The surface this binder covers is a largely helical patch where aspartates and glutamates surround a few exposed nonpolar side chains. It belongs to NADH:ubiquinone oxidoreductase subunit AB1b, and the binder is a nanobody. All structures and outcomes here come from computed models of the complex, with nothing measured.

Target sequence: MCRKIPSVGVLCRQYGDLPPLTLETIKERVMYVLKLYDKINPEKLQTSSHFMKDLGLDSLDQVEIIMAMEDEFGFEIPDAEAEKLMTPEEIVQYIADKKDVYE

Starting nanobody: QVQLQESGGGLVQAGGSLRLSCAASGSISSFKAMGWYRQAPGKQRELVAVIRRYGGAYADSVKGRFTISRDNAKNTVYLQMDSLRPEDTAVYYCNARKGFPPSDEYWGQGTQVTVSS

Computed backbone of the complex, before any changes:
Amino acid sequence: MCRKIPSVGVLCRQYGDLPPLTLETIKERVMYVLKLYDKINPEKLQTSSHFMKDLGLDSLDQVEIIMAMEDEFGFEIPDAEAEKLMTPEEIVQYIADKKDVYE
Amino acid sequence: QVQLQESGGGLVQAGGSLRLSCAASGSISSFKAMGWYRQAPGKQRELVAVIRRYGGAYADSVKGRFTISRDNAKNTVYLQMDSLRPEDTAVYYCNARKGFPPSDEYWGQGTQVTVSS
């Protein structure tokens, strides 16, 4: 998996080198991606933070966040399911459910 | 090596409409997402609309006025811009993204939209 970072170039991460999927590693990866999003103040970011109400993002930002999560975890999230994911903890739970992760 | 070519920009009076087109040199069905960014003088480039396999999404500032659509047979993405305002004046850029490992983004050269009052 490669992520484009301005001024540094493409940062690549391979799935085989990632930690095992647990609720904690999913959370770490979700929070990592969100901290890289340029419109999010990392000091205000908590797992319960609502993207729109707490972080000041609009609906297109939410779609862009979902696309970043698809890239990080390597699978597609249909729009009907994606539009309900408004906090990091909701994203973590969704990914855990999809990947059959229970702890 | 996909090339994106934009067209449809121009000068229009407030309240008017324009349709932007972004023609791709290859099949657009392989792209994860395509979209439109804009950049007004002295401002940062901002995402305006994106279209995925399942539908489109819009910045709050254009919701209800702009519509993004695609025609896979013509390998073209459109941005229908209605009820244009002077604040919509900007260079509009087409963008495309491939696949699930993030891959190269592709950008058009931009097309100027100027909305006069």

Numbering runs sequentially along each chain, without an antibody scheme, and residues are the nanobody's unless marked as the target's. At the start, K32 in CDR1, R52 and R53 in CDR2, and R97 in CDR3 form salt bridges with the target, while framework L47 rests against target L60 and E64. Each variant is made from the best design so far, called the working design, and compared with it.

Y58→R, in CDR2, is predicted to be helpful. The tyrosine only grazes target S59 and L60, whereas arginine lies against target V63 and forms a salt bridge with target E83. The new charge pair probably explains the gain, though nearby hydrogen bonds also change. R58 joins the working design.

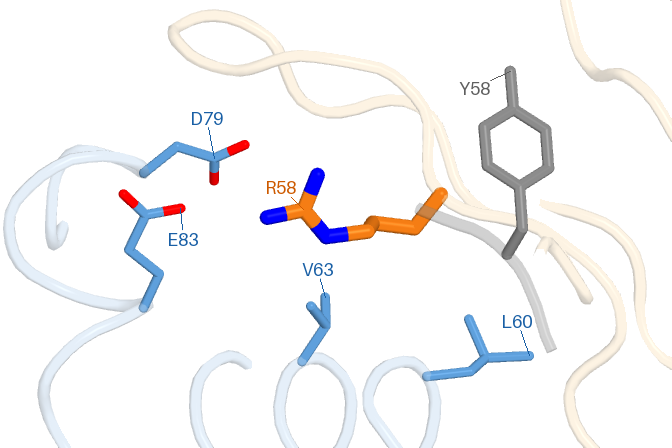
Y58→R, with the old side chain gray, the new one orange, and target L60, V63, D79 and E83 blue. Throughout, dashed lines are the polar contacts of just the one model drawn; the text counts only contacts that most of the models share.

R97→L is strongly disfavored by the calculation. Leucine cannot replace the salt bridge to target D71, and the nanobody can no longer be placed reliably, suggesting that this charge pair anchors CDR3.

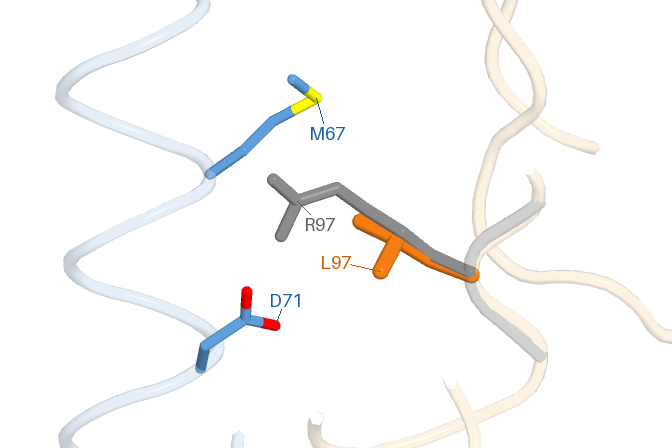
R97→L beside target M67 and D71.

R58→L is expected to give a weaker binder. Leucine loses the contacts with target V63 and E83 and merely brushes target S59 and L60, much as tyrosine does. Contacts gained elsewhere apparently do not compensate.

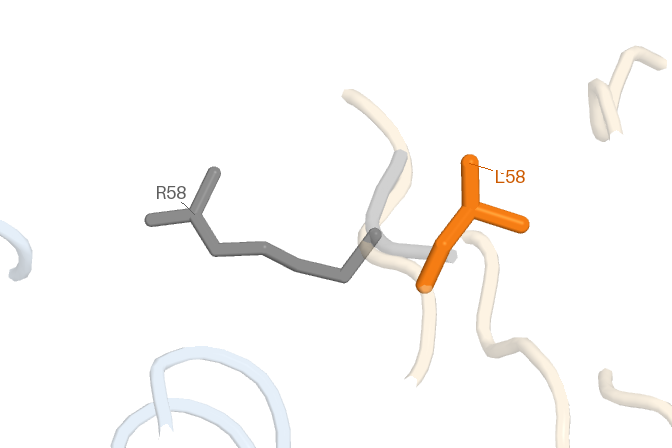
A close-up of R58→L.

F100→L, in CDR3, is predicted to be harmless but brings no gain, so F100 stays. The ring lies against target E70, G74 and F75, while leucine only skims target E76. That aromatic packing seems to contribute little.

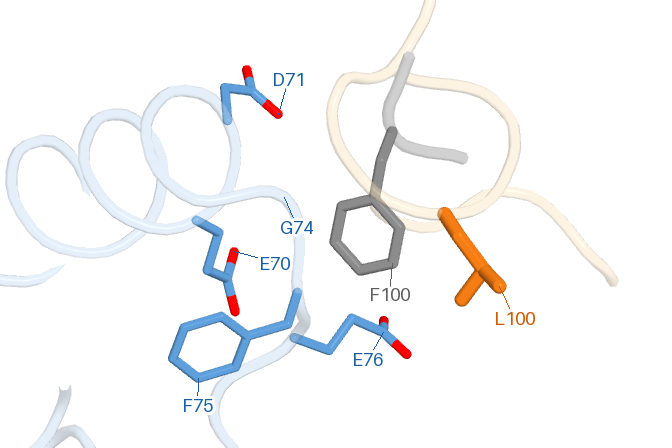
F100→L with target E70, D71, G74, F75 and E76.

A33→Q + R52→F + F100→S + P102→R is strongly favored by the calculation. In CDR1, Q33 packs against target M67, which alanine hardly reaches. F52 gives up arginine's salt bridges to target E70 and D79 and lies against target V63 and D79. S100 keeps the ring's neighbors and adds hydrogen bonds to the backbone of target G74 and F75. In place of a proline with no steady contact, R102 pairs with target D71.

The nanobody also shifts, with R58 gaining a salt bridge to target D79 and R97 one to target E70. This variant alone cannot divide the credit, and all four edits enter the working design.

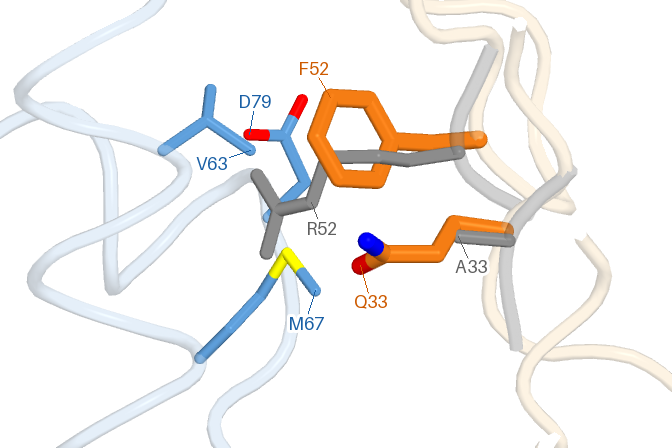
R52→F and A33→Q with target V63, M67 and D79.

Q33→A + F52→R + R58→Y + R97→M is predicted to be very harmful, and no dependable binding arrangement emerges. Three positions revert to their starting residues, and the arginines that pair with target E70, D71, D79 and E83 from positions 58 and 97 both go. Lost charge pairing is a plausible cause, but no single edit can be blamed.

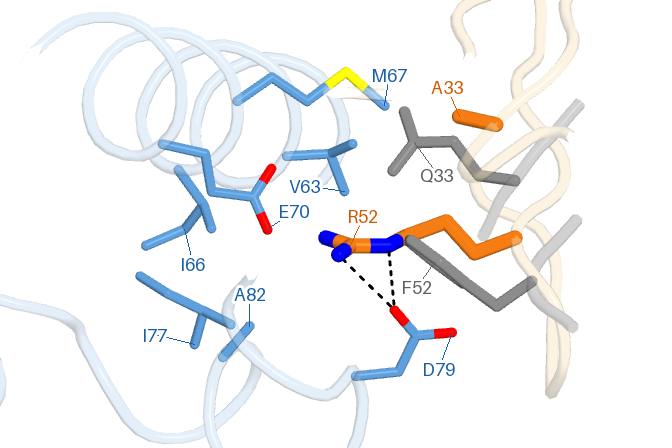
F52→R and Q33→A amid target residues including V63, M67, E70 and D79.

R97→L, now made on the newer working design, is expected to give a much weaker binder. Arginine here bridges target E70 and D71, lies along target M67 and hydrogen-bonds to its backbone. Leucine keeps only a faint touch on that methionine, and the nanobody shifts. A nonpolar chain alone seems unable to do the job.

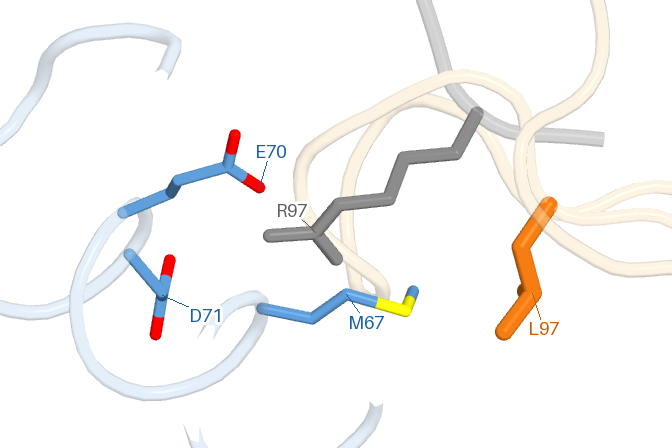
R97→L with target M67, E70 and D71.

The calculation disfavors R53→Y. The salt bridge from CDR2 to target E76 disappears, and tyrosine finds no lasting partner. The penalty is smaller than at position 97, which suggests a supporting role for this charge pair.

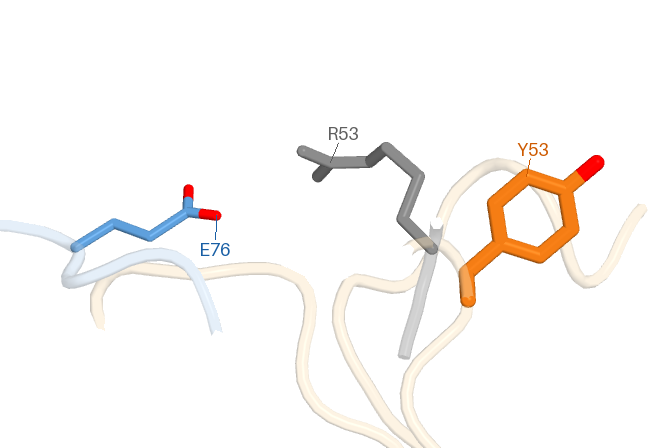
R53→Y next to target E76.

V50→R + F52→L + R53→F + R58→H, all in CDR2, is predicted to be very harmful. The edits replace two residues that pack against target V63 and remove the arginines paired with target E76, D79 and E83. The modelled complex is too uncertain to show what the replacements do, and their effects cannot be separated.

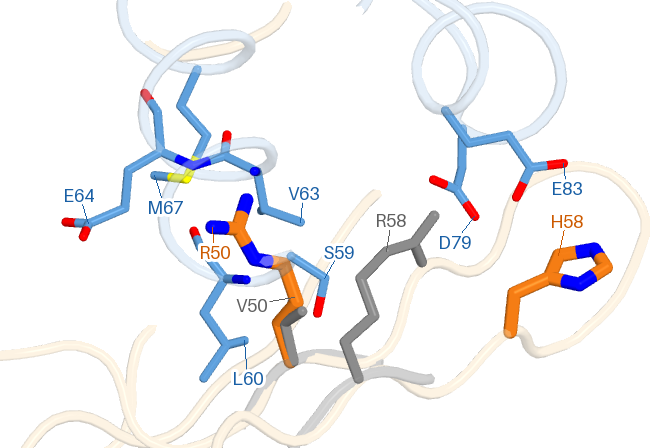
R58→H and V50→R near target residues including L60, V63, D79 and E83.

F52→R on its own is strongly disfavored by the calculation. Arginine regains its salt bridges to target E70 and D79 and a hydrogen bond to the backbone of target I77. However, both position 52 and L47 lose their packing on target V63, R58 loses its bridge to target D79, and R97 its bridge to target E70.

A likely reading is that R52 competes for acids that other arginines already serve, while leaving a nonpolar spot less covered. This reversal isolates F52 as important to the working design: even on an acidic surface, more positive charge need not help.

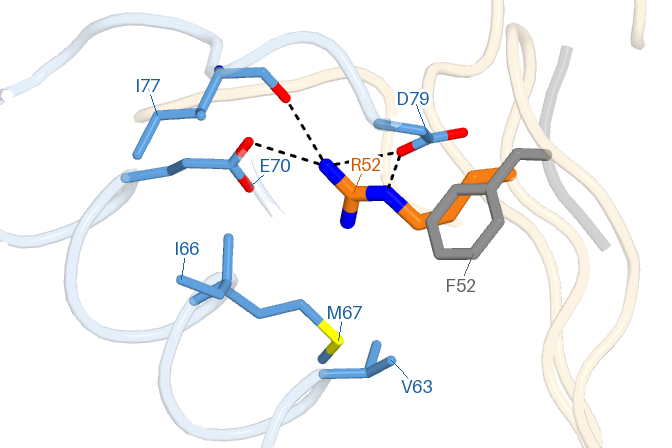
F52→R with target V63, I66, M67, E70, I77 and D79.

With R58→N, a much weaker binder is expected. Arginine rests on target L60 and bridges target D79 and E83, while asparagine holds no steady contact and the nanobody moves. The short, neutral amide presumably lacks both the reach and the charge.

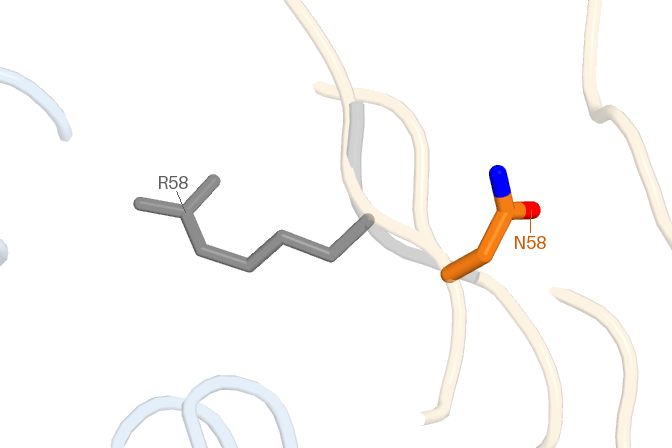
A close-up of R58→N.

G56→Q, in CDR2, is predicted to be very harmful. Glycine only just meets target D79, yet the variant has no reliable placement, so the contacts do not explain the result. There may be no room for a side chain, or the loop may need glycine's unusual backbone freedom.

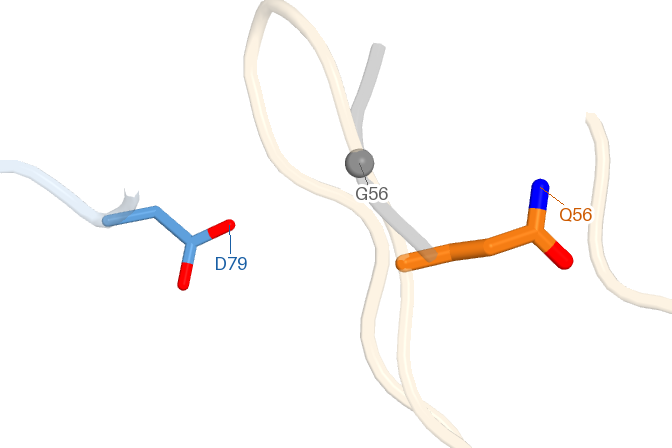
G56→Q beside target D79.

The calculation strongly disfavors R97→H. Histidine keeps none of arginine's contacts with target M67, E70 and D71. It is polar, but shorter and mostly uncharged at neutral pH, so polarity alone appears insufficient.

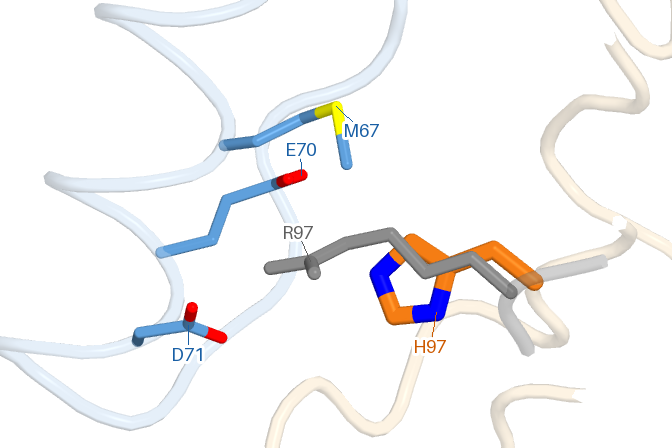
R97→H with target M67, E70 and D71.

R58→Y, a return to the starting residue, is expected to weaken binding greatly. Tyrosine cannot form the salt bridges to target D79 and E83, and the model settles on no trustworthy complex. Together with leucine and asparagine, it points to a need for a long, positive side chain here.

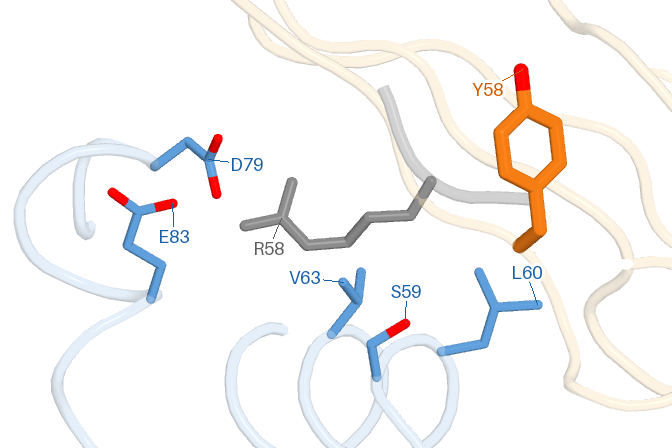
R58→Y with target S59, L60, V63, D79 and E83.

G56→L is predicted to be very harmful, leaving the nanobody's position uncertain. Both a polar and a nonpolar replacement now fare badly beside target D79, which suggests a problem of space or loop shape more than of polarity.

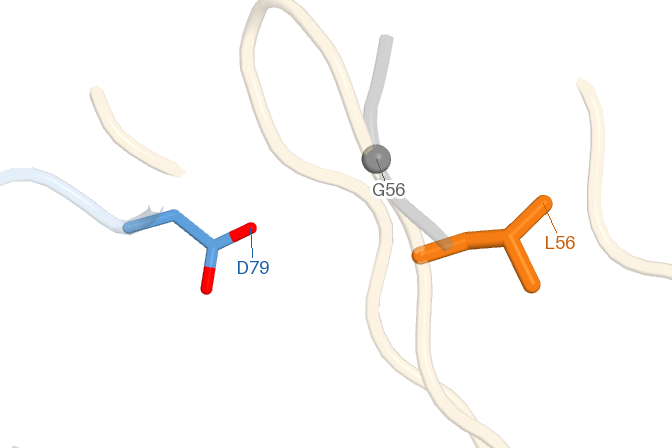
G56→L beside target D79.

S100→Q is predicted to be harmless, with no advantage, and S100 stays. Glutamine only grazes target E76, giving up serine's packing and its hydrogen bonds to the backbone of target G74 and F75. R97 also loses its bridge to target E70. The contacts do not explain why this costs so little, a reminder that a bond seen in a model may be dispensable.

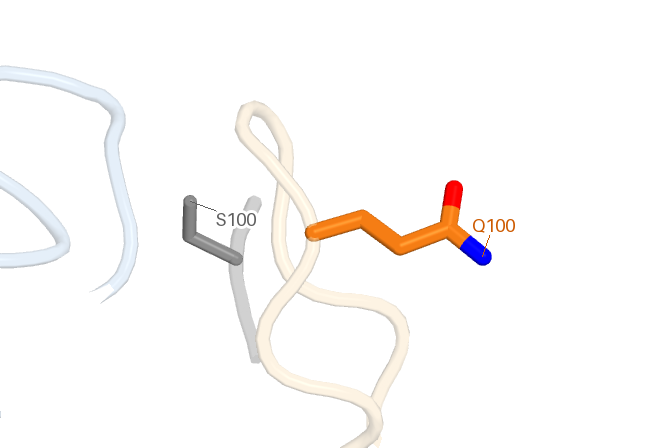
A close-up of S100→Q.

Q33→M + F52→V + R97→N + G99→K is strongly disfavored by the calculation and yields no credible docking. The edits alter the packing on target M67 and V63, remove R97's salt bridges, and put lysine where glycine brushes target E76. Losing R97 might be enough, given the single edits there, but this variant cannot show it.

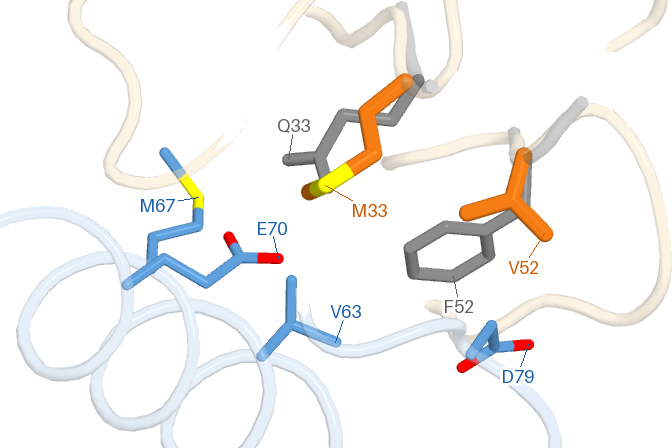
Q33→M and F52→V with target V63, M67, E70 and D79.

The best design overall carries A33→Q + R52→F + Y58→R + F100→S + P102→R. It is expected to be a much stronger binder than the starting nanobody, and its interface is modelled with confidence.

Final nanobody: QVQLQESGGGLVQAGGSLRLSCAASGSISSFKQMGWYRQAPGKQRELVAVIFRYGGARADSVKGRFTISRDNAKNTVYLQMDSLRPEDTAVYYCNARKGSPRSDEYWGQGTQVTVSS

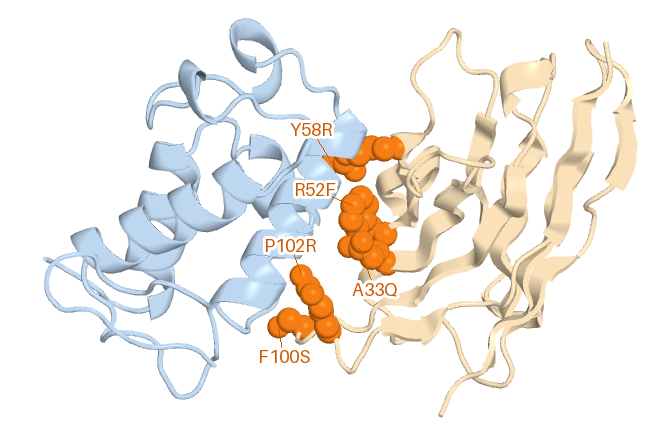
The whole final complex, with the target pale blue, the nanobody pale orange, and side chains that differ from the start as orange spheres.

Against this target, the predictions favor well-placed arginines around a nonpolar center. R97, facing target E70 and D71, and R58, facing target D79 and E83, appear to carry the interface, and every replacement tried at either is disfavored. R53 adds support at target E76. In the center, the predictions prefer phenylalanine to arginine at position 52, where it joins L47 and V50 over target V63. Q33 on target M67 and R102 on target D71 fit this picture, though neither is tested alone, and position 100 tolerates varied side chains.

The changes to avoid, by these predictions, are swapping the anchoring arginines for neutral residues, putting a bulky side chain in place of G56, and adding charge at position 52 at the expense of nonpolar packing.